The target is the TfoX N-terminal domain-containing protein from Paracoccus.

Target sequence: MVRDPGLEQAIRDDLGDVPALSEKPMFGGLCFLSHGNMICAARQGGAMYRVGKPRYHDALALPGAAPMIHGGREKPGYVWLPDPQLSDDATRARLTGWALECVAALPPKE

Starting antibody Fv, numbered sequentially along each chain: VH: QVQLVQSGAEVKKPGSSVKVSCKASGGNSNVSLVHWVRQAPGQGLEWIGRILPLFDSTNYNQKFKGRATITADKSTSTAYMELSSLRSEDTAVYYCARKDGGSHGIIYYWGQGTLVTVSS VL: QIQLTQSPSSLSASVGDRVTITCSASSSVDRTYWYQQKPGKAPKAWIYYTSNLQSGVPSRFSGSGSGTDYTLTISSLQPEDFATYYCQQNLQSPLTFGGGTKVEIK

Here is the predicted structure of the unmutated complex.
């Protein structure tokens, strides 16, 4: 998997003034964090958003959305969305908002 | 769609304060950056500052730090900008404007503007 | 703070003319944004990431540039294009706008 600089920049601009924003290369992509808590991650082919359990099924209902599978197990609260659907501004705004709601409820890790 | 509706025009004396409101309808305004931008008559656009309501995270143009206070009431989806120690050069139209997580960093939604006139 | 100098400050042109507006930054920026404003109205988002047109913006508009020098071009001016155009940077706080370029009918 390779980085997607165009998607990374779009997400960086979407996140604007999120407090204590940081970036970390992970899984062949770029992870975005607030106070050490993951918001989302981008790589070639799409992005993962940490929307949390309350928004999980709403996020999965988006066209092309898929659960994140780790070690053969679904990771609730984490949604993968491929690039074609991520080019839609309304979809990115929705995922960004849900991810910000999730991370705002978490204690800082830094 | 998102609409931003601002409070009405104000006439103020030098040395006083003004507080302009900006109510959002549609969408989740608490996760959207709210910018305040002013425009003096016949002049260009000047950024005052911004707030991300969900986090109460503010950033100010240094020019206005100490005079401008940007706040938000998340329960009413309303942002406020208060400017103190008013002078005649503060006469301007004051805009609230919103960026969201799909705007590519551009400020897409704008209120109708609030004229603040400072005169003796 | 990054200052944006627009040139010209105003211009007069006829319908059908090619119009070019420049935006010069006091230090290098990675992209610009452009807004259109008509009298008595709020600015409208026009061009993002230097060259990408907002939805609904006619294809006669284009943007280009890098470093310190950016342009907005209207290939064939139409009556509805008479407005003031502002460039903007957001690389560095405070956000700054250019002084504007007023496009008027000749």

All structures and binding effects described here are computed estimates, and none has been tested by experiment.

If heavy L54Y, heavy F55P and light Y49R are introduced together, the starting design, which serves as the template, is predicted to remain by far the better binder. In its CDR-H2 loop, heavy L54 and F55 lie against target L100 and A104, with F55 also reaching target P19. Light Y49, in CDR-L2, hydrogen-bonds to target D13. The variant cannot be placed reliably on the target, so its contacts are unknown, though disturbed nonpolar packing is a plausible cause.

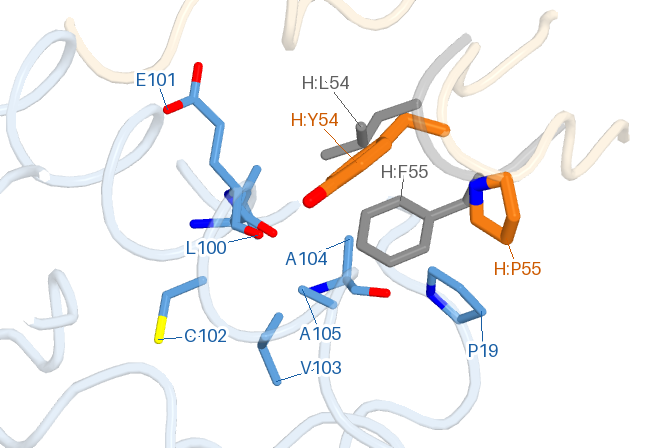
Heavy L54Y and F55P are overlaid on the template's pose near target P19, L100 and A104, with old side chains gray, new ones orange and target residues blue. Throughout, dashed lines are the polar contacts of just the one model drawn; a bond that most other predictions lack is treated as absent in the text.

For heavy L52M, L54Y and F55L, the takeaway is that predicted binding deteriorates sharply, and the template stands. These mutations replace the leucine that meets target V18 along with both residues covering target L100 and A104. Again no dependable binding mode emerges. The replacements are largely hydrophobic, which suggests that shape matters here as well as nonpolar character, but their effects cannot be separated.

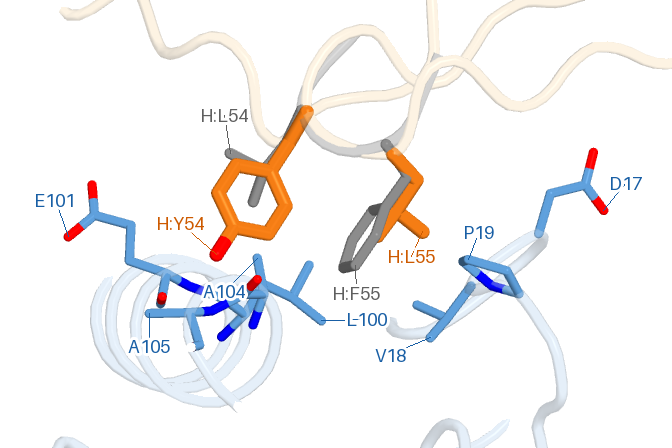
Heavy F55L and L54Y are overlaid on the template's pose beside target V18, P19, L100 and A104.

Heavy H104R, when placed in the template, shifts modeled binding favorably. The CDR-H3 histidine hydrogen-bonds to target D89, whereas the arginine rests against target D13. Elsewhere, packing is lost between heavy V31 and target L100 and between light Y49 and target D13. A positive charge may suit this aspartate-rich surface, although no new salt bridge appears and the contacts alone do not explain the gain. This variant becomes the template.

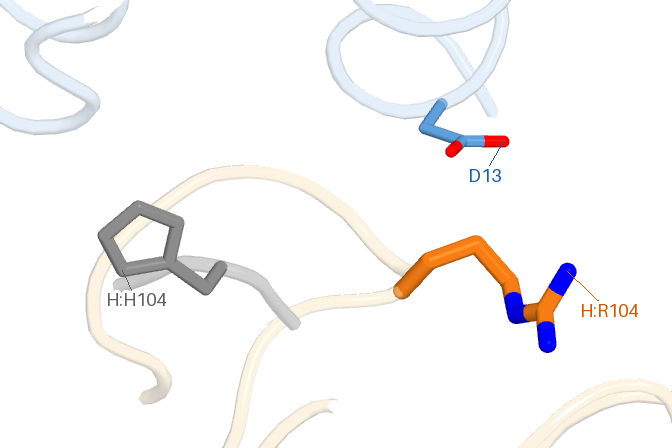
Heavy H104R is shown with target D13, with the earlier binder superimposed on the new pose.

The heavy G101P mutation boosts predicted affinity and is carried forward. The glycine, also in CDR-H3, only grazes target A93, while proline fits against target D14, A93 and T96, all helical residues. The backbone of neighboring heavy G102 gains a hydrogen bond to target D14, and heavy V31 and light Y49 recover their lost packing. The proline ring probably helps both by supplying nonpolar surface and by restricting the loop to a shape that fits.

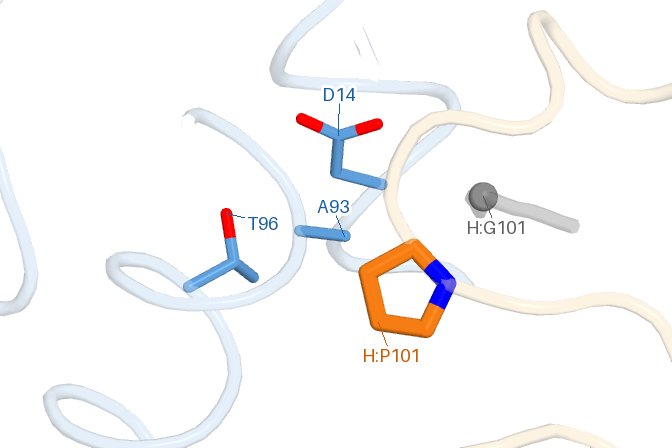
Heavy G101P is shown with target D14, A93 and T96.

If heavy L33T, L54V and R104H go ahead together, the template is expected to be outperformed, and this variant takes its place. In CDR-H1, threonine keeps the leucine's contact with target D17 and adds a hydrogen bond, giving that acidic residue a polar partner. Valine covers the same target L100, E101 and A104 as the larger leucine. Heavy R104, which in the proline-containing design forms a salt bridge with target D89 but lies near the like charge of target R92, gives way to a histidine that hydrogen-bonds to D89.

Other contacts adjust as well. Heavy K99 gains a salt bridge to target D17, heavy F55 reaches target S34, heavy S57 trades a hydrogen bond to the target D17 backbone for contact with P19, and heavy P101 leaves target D14. Better pairing around D17 and reduced charge repulsion could both contribute, but no single mutation can take the credit.

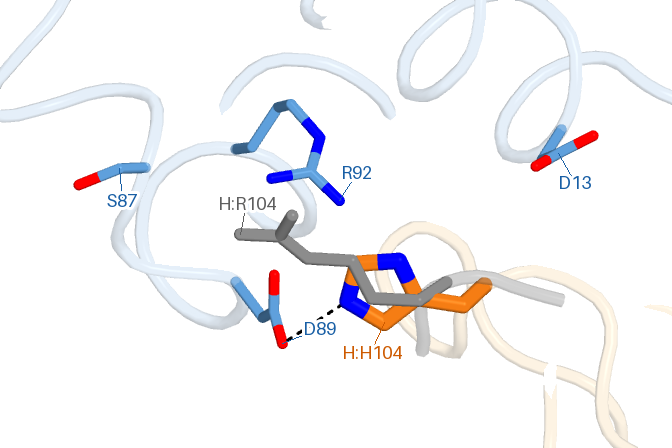
Heavy R104H is shown among target D13, S87, D89 and R92.

The takeaway for heavy G102N is that computed binding deteriorates, so glycine stays. The glycine backbone hydrogen-bonds to target D14, whereas asparagine lies against target D89 and A93. Meanwhile heavy P101 loses its packing with A93, and heavy H104 its packing with D89. The added side chain appears to take over surface its neighbors already use, at the cost of a backbone bond.

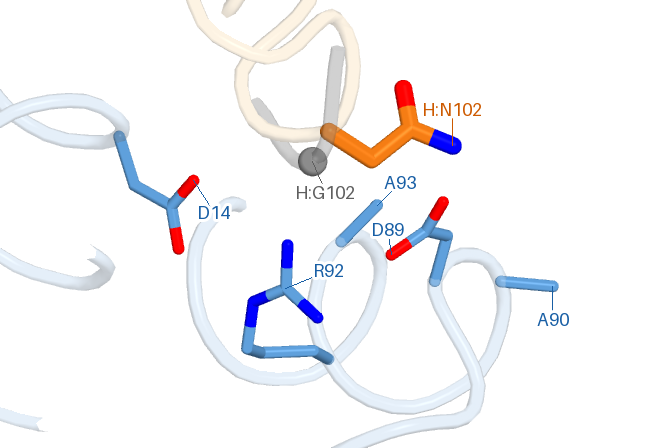
Heavy G102N is shown with target D14, D89, R92 and A93.

Heavy V31Q, heavy V54F and light R31N, when placed in the template, shift predicted binding very unfavorably and are not kept. In the template, heavy V31 sits against target G97 and L100, heavy V54 meets the same helical stretch, and light R31 forms a salt bridge with target D13. In the variant the antibody shifts position, and none of the new residues holds a stable contact. Larger side chains may fit poorly where the valines sit, and asparagine removes a complementary charge, but the share of each is unresolved.

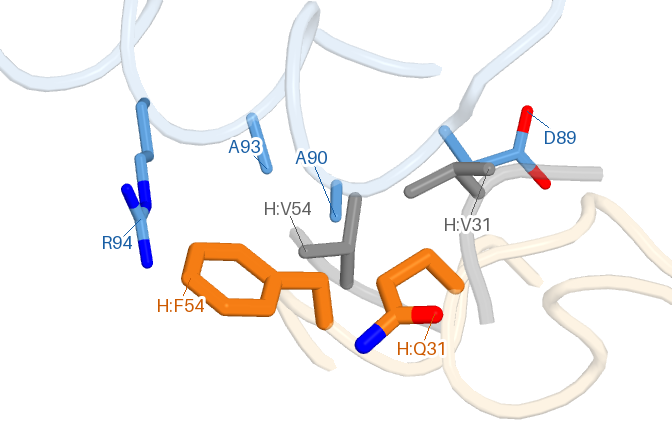
Heavy V54F and V31Q are shown with target D89, A90, A93 and R94, with the earlier binder superimposed on the new pose.

The combination of heavy V54L, heavy F55R and light Y49R severely compromises predicted affinity, and the template is retained. Heavy F55 normally occupies a mostly nonpolar patch formed by target V18, P19, S34, L100, V103 and A104. The variant yields no trustworthy arrangement for comparison. Because earlier templates accommodate leucine at heavy 54, suspicion falls on the arginines, especially the one that would bring a charge into this patch.

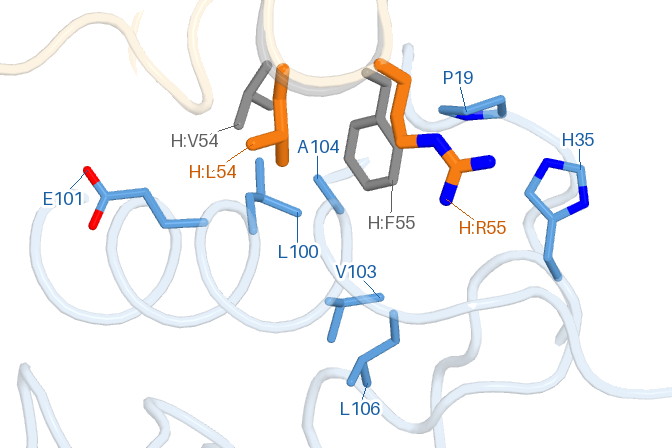
Heavy F55R and V54L are overlaid on the template's pose near target P19, L100, V103 and A104.

If heavy S57Y is made, the template is expected to be roughly matched as a binder, so serine remains. At this CDR-H2 position serine touches target P19, and tyrosine spreads across the target loop from D17 through V18 to P19. Heavy F55, however, loses contact with target V103. The wider coverage may simply be offset by a looser fit next door.

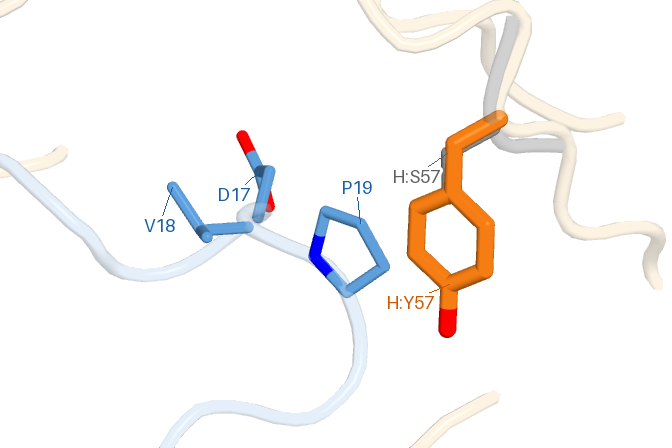
Heavy S57Y is shown beside target D17, V18 and P19.

For heavy F55Y, the takeaway is that modeled binding holds steady. Tyrosine retains the contacts with target V18, P19, S34 and A104 and adds a hydrogen bond to S34, but gives up target L100 and V103. The patch seems to accept either aromatic ring, with a polar gain balancing a nonpolar loss. The template keeps phenylalanine.

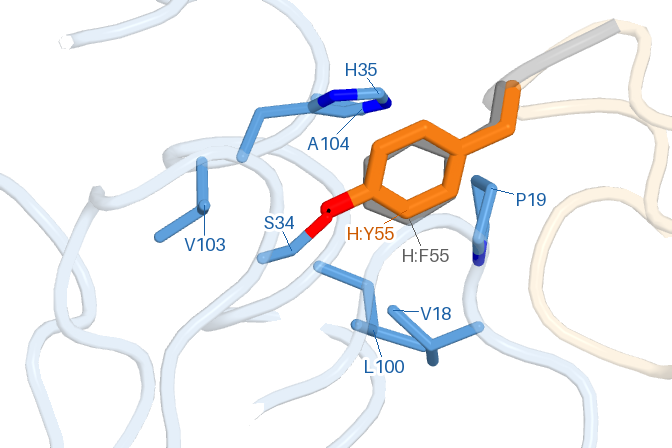
Heavy F55Y is shown with target V18, P19, S34, L100, V103 and A104.

Heavy K99R, when placed in the template, leaves predicted binding about where it was and is not adopted. Both side chains reach from CDR-H3 to form a salt bridge with target D17, and arginine also hydrogen-bonds to the backbone of target D13. The shared positive charge probably matters more than the extra bond.

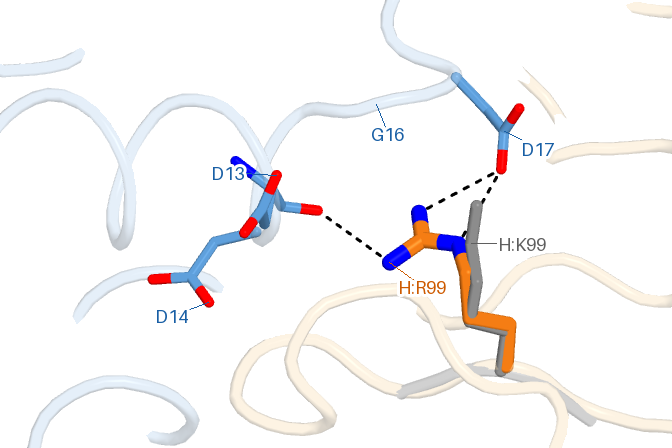
Heavy K99R is shown with target D13, D14, G16 and D17.

The heavy N30S mutation spares computed affinity without improving it, and the template is unchanged. Neither asparagine nor serine makes lasting contact with the target from this CDR-H1 position, so exchanging one small polar residue for another presumably has little bearing on the interface.

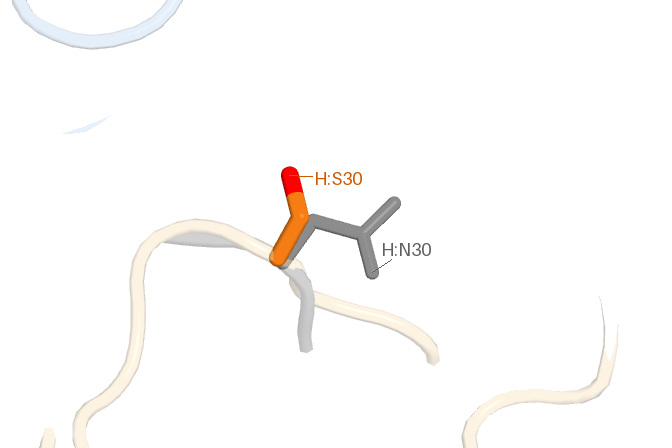
Heavy N30S is shown with no target residue near enough to be drawn.

If heavy F55G, heavy G102D and light Y49G are combined, the template is predicted to remain much the better binder. The mutations remove the ring that covers the target's nonpolar patch and the ring beside target D13. They also place an acidic side chain where the CDR-H3 backbone approaches target D14. Lost packing and charge repulsion are both reasonable explanations, but the modeled complex is too uncertain to distinguish them.

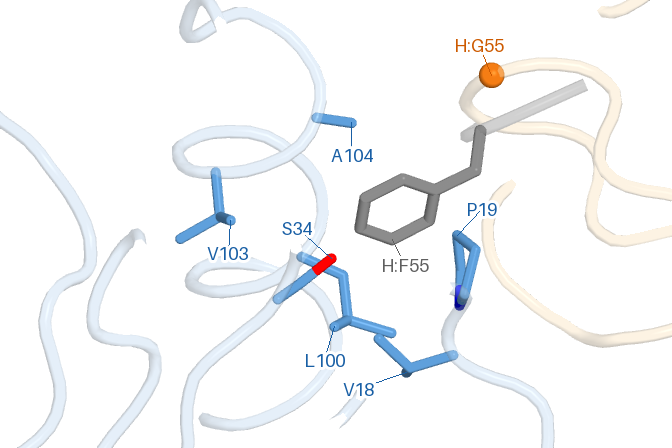
Heavy F55G is overlaid on the template's pose among target V18, P19, S34, L100, V103 and A104.

The takeaway for light Y49F is that predicted binding holds about steady, and tyrosine is kept. Removing the hydroxyl eliminates the hydrogen bond to target D13, and the remaining ring only brushes that residue. The bond apparently adds little, perhaps because D13 has another partner in light R31.

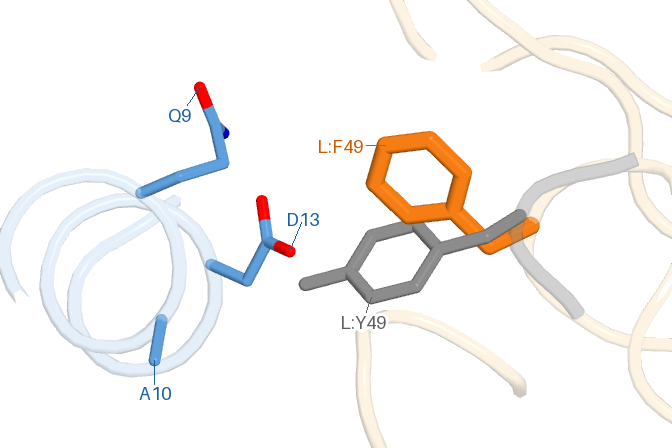
Light Y49F is shown with target Q9, A10 and D13.

Heavy G102T, when placed in the template, shifts modeled binding unfavorably and is set aside. Threonine contacts target R92 and A93, but the backbone hydrogen bond to target D14 disappears. As with asparagine, heavy P101 and H104 lose their packing against target A93 and D89, respectively. The same losses from different side chains suggest that this part of the loop fits best without one.

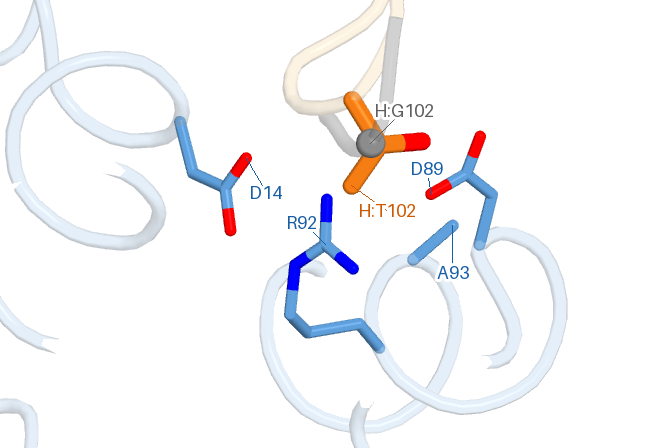
Heavy G102T is shown with target D14, D89, R92 and A93.

The light Y49Q mutation leaves predicted affinity essentially intact, and the template stands. Glutamine preserves the hydrogen bond to target D13 without the tyrosine's packing. Taken with the phenylalanine variant, this implies that neither the ring nor the hydrogen bond is individually essential.

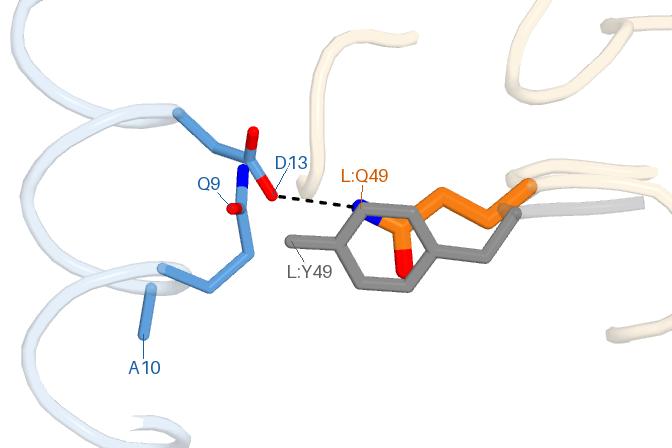
Light Y49Q is shown with target Q9, A10 and D13.

The best design of the series carries heavy L33T, L54V and G101P, with heavy 104 returned to its original histidine. It is predicted to bind far better than the starting design, and its interface is modeled with confidence.

Final sequence: VH: QVQLVQSGAEVKKPGSSVKVSCKASGGNSNVSTVHWVRQAPGQGLEWIGRILPVFDSTNYNQKFKGRATITADKSTSTAYMELSSLRSEDTAVYYCARKDPGSHGIIYYWGQGTLVTVSS VL: QIQLTQSPSSLSASVGDRVTITCSASSSVDRTYWYQQKPGKAPKAWIYYTSNLQSGVPSRFSGSGSGTDYTLTISSLQPEDFATYYCQQNLQSPLTFGGGTKVEIK

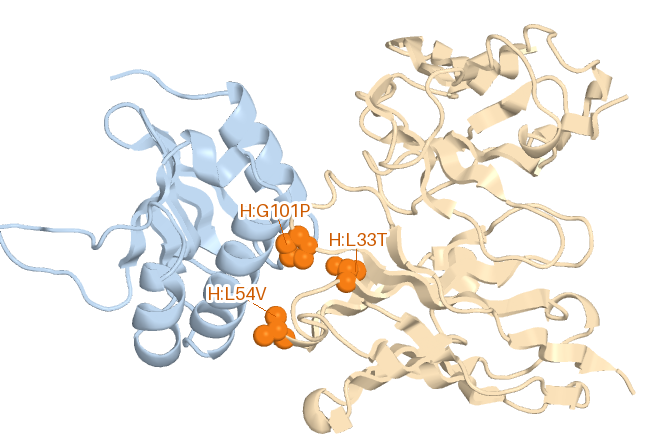
The final complex is shown with the target pale blue, the binder pale orange and the side chains that differ from the start as orange spheres.

The predictions favor a binder that combines close nonpolar packing with polar partners for the target's aspartates. On the nonpolar side, they favor phenylalanine or tyrosine at heavy 55, between the target's V18–P19 loop and its L100–A104 helical stretch. Aliphatic residues support that ring, with valines at heavy 31 and 54 and leucine at heavy 52. On the acidic side, the preferred design meets target D17 with heavy T33 and the positive heavy R50 and K99, target D13 with light R31, and target D89 with heavy H104. In CDR-H3, proline at heavy 101 is favored against target A93 and T96, followed by a glycine whose backbone can reach target D14.

Heavy 30, heavy 57 and light 49 tolerate the single mutations examined, and heavy 99 accepts either lysine or arginine. The predictions argue directly against adding a side chain at heavy 102. They also caution against losing the aromatic ring at heavy 55, placing a bulky one at heavy 54, or removing the charge at light 31, although that evidence comes only from mutations made in combination.